Fitting a nanobody to a greasy and acidic site on a protein adenylyltransferase

A surface that sets hydrocarbon beside carboxylate makes two demands on a binder. Nonpolar side chains need a close fit that excludes water, while charged groups need partners that repay the water they lose. The site on this protein adenylyltransferase posed both problems, with leucine, valine and phenylalanine exposed next to several acidic residues. The binder was a 112-residue nanobody. All structures and effects on binding described here were predicted by computation, and none was measured.

Target sequence: MATEDISTRLAQLKPKLEQEYPISELGIFGSYARGEQQPDSDLDILVAFDKPVTLFDLVRLENELTEELGIEVDLVTKDSLKPRVESRVRDDLVML

Starting nanobody: EVQLVESGGGLVQAGGSLRLSCVASGIIKRNTGLAWYRQPPGNERDWVATIKGILIEYADSVKGRFTVSRDNAKNTLYLQMNSLEPEDTATYYCWDLKKEIWGQGTLVTVSS

Here is the predicted structure of the unmutated complex.
Amino acid sequence: MATEDISTRLAQLKPKLEQEYPISELGIFGSYARGEQQPDSDLDILVAFDKPVTLFDLVRLENELTEELGIEVDLVTKDSLKPRVESRVRDDLVML
Amino acid sequence: EVQLVESGGGLVQAGGSLRLSCVASGIIKRNTGLAWYRQPPGNERDWVATIKGILIEYADSVKGRFTVSRDNAKNTLYLQMNSLEPEDTATYYCWDLKKEIWGQGTLVTVSS
């Protein structure tokens, strides 16, 4: 699936997800954002929340995204990034 | 089909340590959500800890005493339990949050 198709699909899902989770930011990074993905590449998604969530919530959201997109999703929270890693993620990031 | 097998349980004196293992028969990716639960005798299963990637959460009752780790090359989840107390006596289970499967459990008995 091409990056633009995934971005479009994810943007379509965003309103529904925002009703279920306190999402404040949602974006694609990594190989899919650079157009360098392989058939077995995970889709790297950056998420931020404006209220606390648990790891159970995070895994549930990740599983929902995997099912909806048909691609293994690697969901990463903005708060879990170290400053050095965050800079590299920001360079790739495609915000929705 | 994926199965989870816990091991490392046994009898230990209060203040002691044990390391539990959970071996998966299938592939566990680094970002797979995995959890430890425990079931004290005659009670419901209680959450102990969850790991996903570099993120780890612990139940308040075990923070500072228990440590979760993972060896992806061995498809193994570990639970290092230190400063054990009689209240930690339980059957310990691992849980794959995506596949929603339980292991068979390993019994930990902490004597006073």

Residues are numbered sequentially along each chain, without an antibody numbering scheme. In the starting model, the target's helical L55, F56, L58 and V59 were covered by binder W47 from the framework, T50, K52, L55 and E57 from CDR2, and L97 from CDR3. Binder K29, K52 and K98 formed salt bridges with target D42, E62 and E72 respectively, and binder N31 hydrogen-bonded to target E62 and D74. Mutations always refer to the binder. Each design was made from, and compared with, the best one so far, called the template.

Introduced into the starting binder, G33R+L97I gave a lower predicted affinity. G33 in CDR1 had only grazed target V59, while L97 had rested against target F56 and V59. The design could not be placed reliably on the target, so its new contacts were unknown. A long cation beside the valine, or a branch moved closer to the backbone at 97, might have upset the fit.

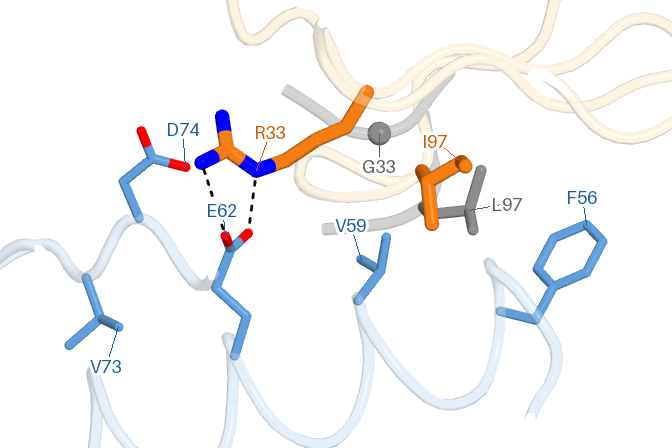
G33R+L97I near target F56, V59, E62 and D74, with old side chains gray, new ones orange and target residues blue. The close-ups each come from a single predicted structure, whose polar contacts are dashed; the text follows the consensus of the predictions, so the two can differ.

With G33T+T50Y, the target was predicted to be held much more weakly. T50 had lain against target L55, near the V59 approached by binder G33. Both replacements added bulk over this nonpolar patch, and no dependable binding geometry emerged. Crowding was a plausible cause, though it could not be assigned to either position.

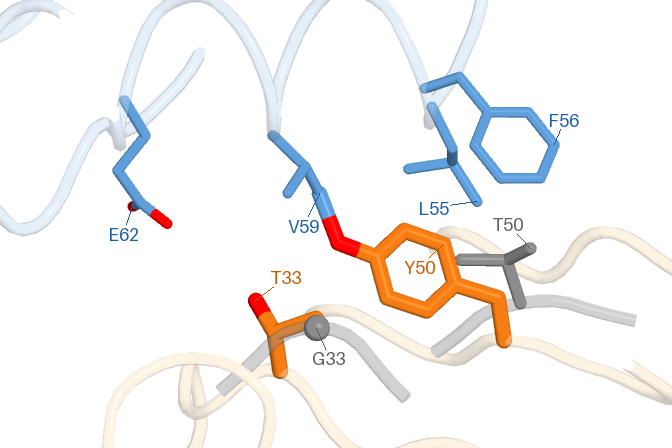
G33T+T50Y beside target L55, F56, V59 and E62.

Computed affinity following T50F+L55Y decreased relative to the template. Both original residues had contacted target L55, and the binder's leucine had also reached target S80. Aromatic rings offer more surface for burial, but they are rigid and need room. The model failed to settle on a pose, and the starting binder remained the template.

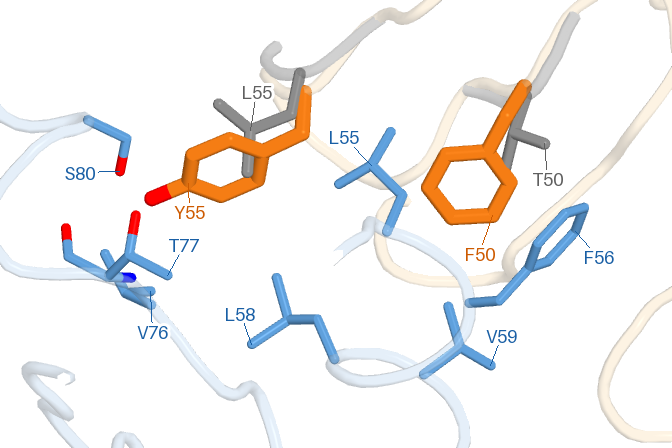
T50F+L55Y laid onto the template's pose, near target L55, F56 and S80.

Applied to the template, T50I+E100F favored binding in the prediction. Isoleucine kept the branched shape of threonine but exchanged its hydroxyl for hydrocarbon, and it contacted target F56 as well as L55. Binder K52 also came to rest on target L55. Position 100 in CDR3 had no persistent contact as either glutamate or phenylalanine. Fuller packing at 50 was the visible explanation, although removing a negative charge near an acidic target might also have helped. This design became the template.

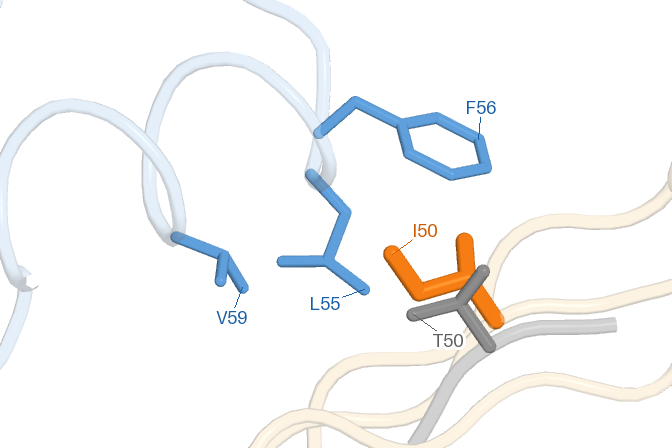
T50I with target L55, F56 and V59.

In the calculation, I51F+E57M appeared to compromise binding severely. I51 had been only marginally in touch with target L55, whereas E57 had lain against target T54 and L55 and hydrogen-bonded to the latter's backbone. Methionine cannot match a carboxylate as a hydrogen-bond acceptor, which may explain why no reliable complex was found. The larger ring at 51 could also have disturbed CDR2.

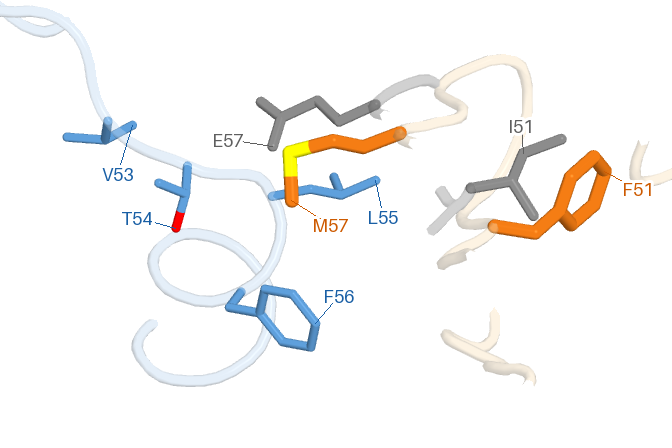
I51F+E57M near target V53, T54, L55 and F56.

I50F+I56Y amounted to a large downgrade in predicted binding. I50 had fitted against target L55 and F56, while I56 had scarcely reached target L55. The binder's placement became uncertain, as in both earlier designs with a ring at 50. This suggested limited space there, although each ring had arrived with a second mutation.

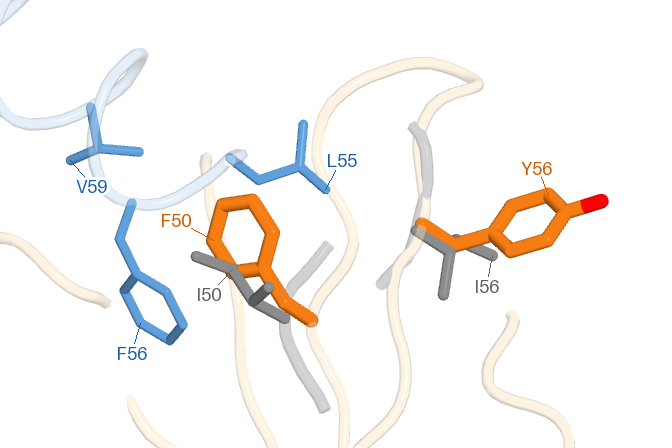
I50F+I56Y beside target L55, F56 and V59.

Once introduced, L55Y+E57I left the modelled affinity greatly reduced. The pair replaced the leucine that met target L55 and S80, along with the glutamate bonded to the target backbone. No trustworthy pose remained to inspect, but an isoleucine side chain at 57 could not have supplied that hydrogen bond.

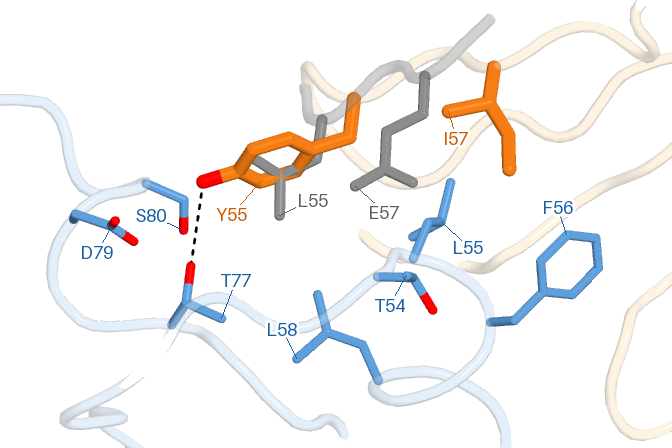
L55Y+E57I near target T54, L55, L58 and S80.

Had N31S+L97R been adopted, the expected hold on the target would have been far weaker. N31 had leaned on target D74 and hydrogen-bonded to it. L97 had covered target F56, with its backbone bonded to target N63. The design had no well-defined pose. Serine may have been too short to reach the aspartate, and arginine would have brought a charge to an aromatic surface previously met by leucine.

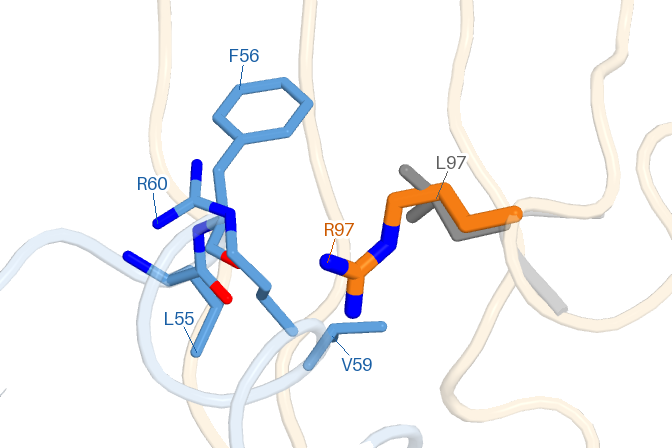
L97R laid onto the template's pose, near target L55, F56, V59 and R60.

Following I51S+K98R, predicted affinity increased over that of the template. K98 had formed a salt bridge with target E72. Arginine bridged both target E62 and E72, hydrogen-bonded to target N63 and the backbone of V73, and lay against T66. Its flat guanidinium group can donate hydrogen bonds in several directions, which seemed well suited to this cluster of acceptors. S51 gave up a marginal contact with target L55, and binder K52 also withdrew from that leucine. The arginine was the likelier source of the gain, and both mutations entered the template.

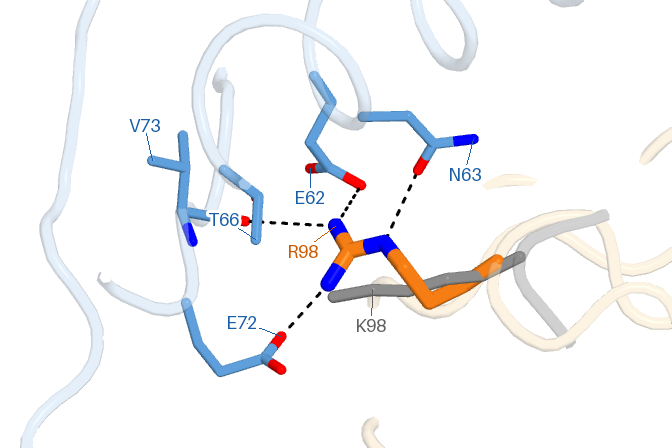
K98R among target E62, N63, T66, E72 and V73.

On the new template, I50T+I54V was computed to disfavor binding. The restored threonine kept its contact with target L55 but lost F56, and binder K52 lost a salt bridge with target D74. Position 54 merely brushed target S80 with either side chain. The reversal supported a role for isoleucine at 50, without excluding an effect of the valine.

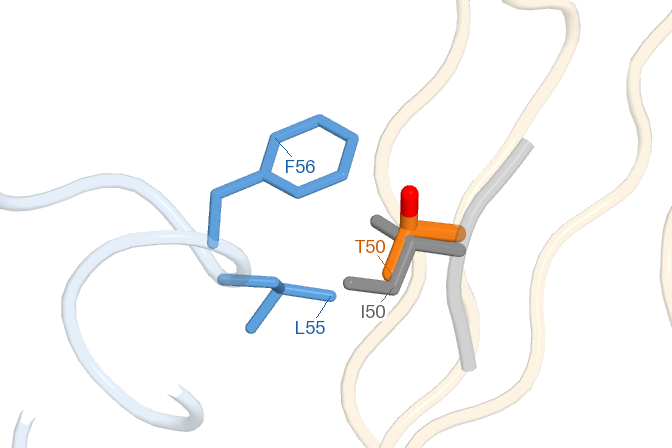
I50T beside target L55 and F56.

By prediction, L55Y+R98H appeared to weaken binding. Tyrosine retained the contacts with target L55 and S80 and added a hydrogen bond to the S80 backbone. Histidine touched target V59 and still bonded to N63, but the salt bridges to E62 and E72 disappeared, as did the contacts with T66 and V73. Binder N31 and K52 also lost interactions around target D74 and L75. A shorter, mostly neutral side chain probably could not serve the acidic cluster, and the tyrosine's new bond did not compensate.

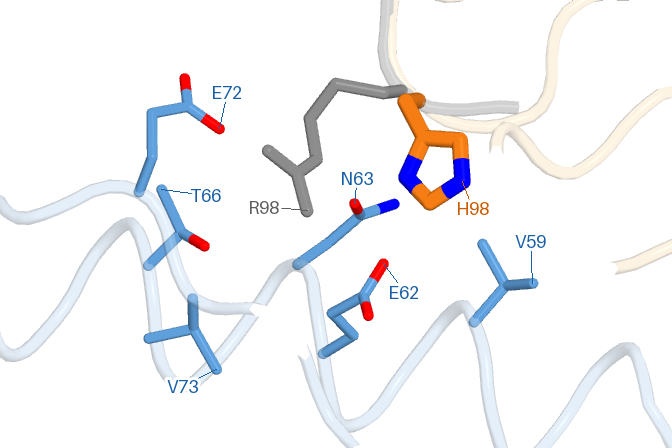
R98H with target V59, E62, N63, E72 and V73.

I54M+L55I proved a major step down in modelled binding. Methionine reached target K82, isoleucine still met target L55 and S80, and binder K52 regained target L55. The only contact lost beyond the faint one at 54 was between binder E57 and target T54. These small changes did not explain so large a decline.

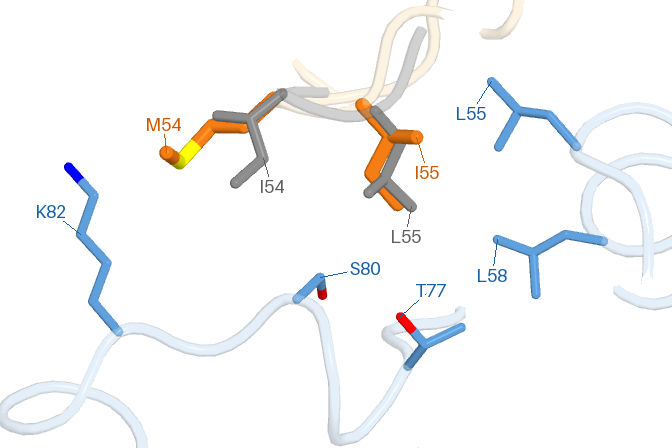
I54M+L55I near target L55, T77, S80 and K82.

Placed in the binder, I54S+L97I gave a sharply reduced predicted affinity. Serine lost the faint contact with target S80. Isoleucine at 97 kept target V59 but lost both F56 and the backbone hydrogen bond to N63, although binder R98 settled closer against target E62 and N63. Leucine and isoleucine have the same composition, so the position of the branch appeared to matter, with a contribution from the serine also possible.

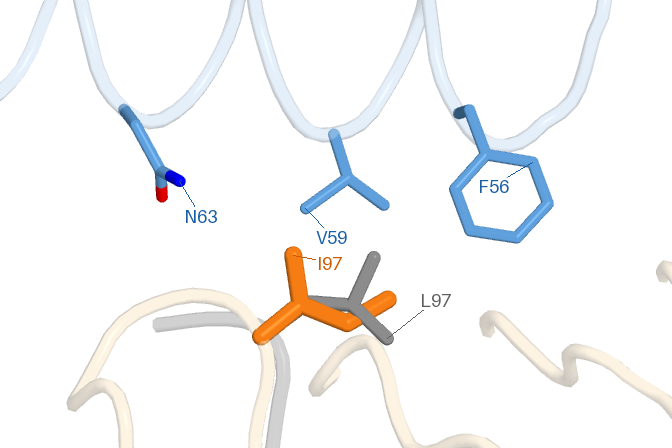
L97I with target F56, V59 and N63.

With K29R+F100Y, the target was expected to be held about as tightly as before. Arginine preserved the salt bridge to target D42 and added one to E72, while either ring at 100 only skimmed target N63. Binder R98 already engaged that glutamate in the template, so another partner may have added little. The template was kept.

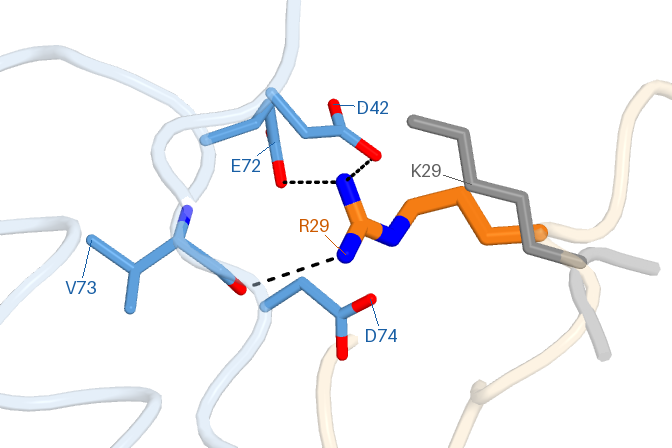
K29R near target D42, E72, V73 and D74.

Calculated affinity after I50W+L97D fell far below the template's. I50 and L97 had jointly covered target L55, F56 and V59. The mutations put the largest ring at one position and a carboxylate at the other, and no credible pose resulted. Crowding and the cost of burying a charge were both reasonable explanations.

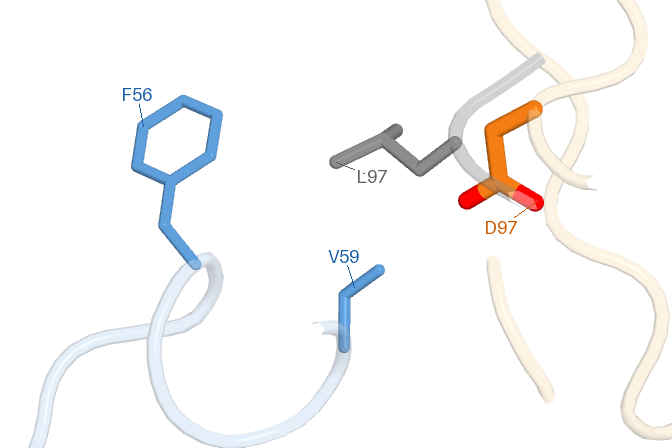
L97D beside target F56 and V59.

Applied to the template, E57Y+F100S strongly disfavored binding in the model. F100 had made only a glancing contact with target N63, whereas E57 had held target T54 and the L55 backbone. As with methionine and isoleucine at 57, the complex could not be modelled with confidence. Tyrosine can hydrogen-bond, but its reach and geometry probably made it a poor substitute for glutamate.

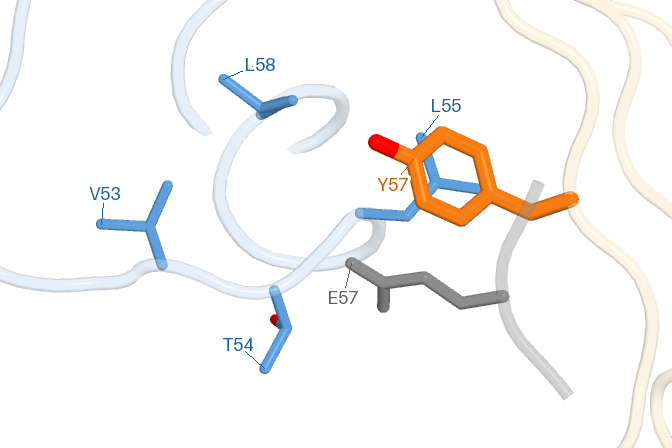
E57Y near target V53, T54, L55 and L58.

In the computation, T32R+G33A appeared to boost binding. The alanine methyl turned a grazing approach to target V59 into a packing contact, where the larger threonine and arginine had accompanied losses. Position 32 made no lasting contact before or after, though its new charge might have complemented the acidic surface from a distance. Binder K29 drew closer to target D42, while binder K52 lost target V59 and the L75 backbone, and binder L55 lost target S80. Both mutations were carried forward, their shares of the gain unresolved.

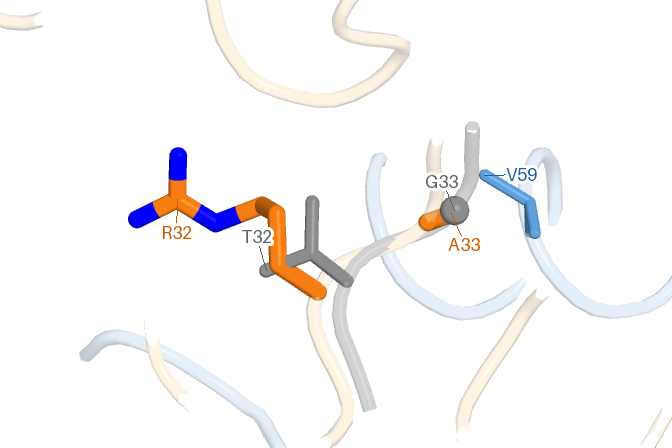
T32R+G33A with target V59.

N31P+L97K represented a steep decline in expected binding. Proline removed the amide that had bonded to target D74 and would have constrained the CDR1 backbone. Lysine put a charge where leucine had covered target F56 and V59. Either change could have accounted for the absence of a reliable pose.

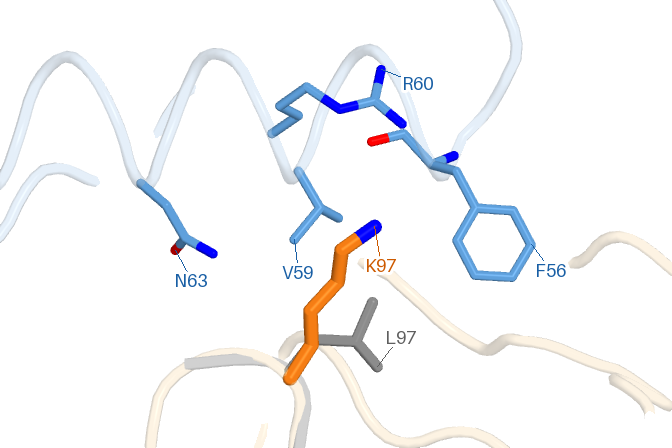
L97K laid onto the template's pose, near target F56, V59, R60 and N63.

The best design overall carried T32R+G33A+T50I+I51S+K98R+E100F. Its interface was modelled with confidence, and its predicted binding was far better than that of the starting nanobody.

Final nanobody: EVQLVESGGGLVQAGGSLRLSCVASGIIKRNRALAWYRQPPGNERDWVAISKGILIEYADSVKGRFTVSRDNAKNTLYLQMNSLEPEDTATYYCWDLRKFIWGQGTLVTVSS

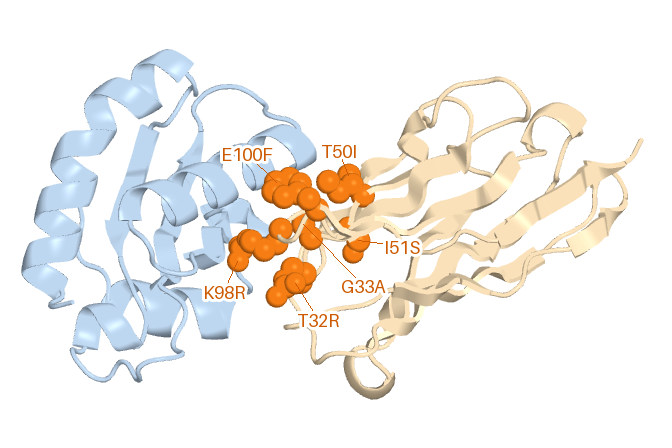
The whole final complex, with the target pale blue, the binder pale orange and side chains that differ from the start shown as orange spheres.

On the target's nonpolar patch of L55, F56 and V59, the predictions favored closely fitted aliphatic side chains: alanine at binder position 33, isoleucine at 50 and leucine at both 55 and 97, alongside the unchanged W47. On the polar surface they favored arginine at 98 for target E62, N63, E72 and the V73 backbone. They also favored keeping N31 for target D74 and E57 for the target L55 backbone. Binder K52, never varied, bridged target E62 and D74, and either lysine or arginine at 29 served target D42. Positions 32, 51 and 100 made little direct contact.

The predictions argued against aromatic rings at 50, side chains larger than alanine at 33, a charge or an altered branch at 97, histidine at 98, and loss of the glutamate at 57. Because mutations came in pairs, these preferences were inferences, firmest where several designs agreed. Overall, the modelled site favored modest additions of hydrocarbon over its helix and long cationic hydrogen-bond donors at its carboxylates.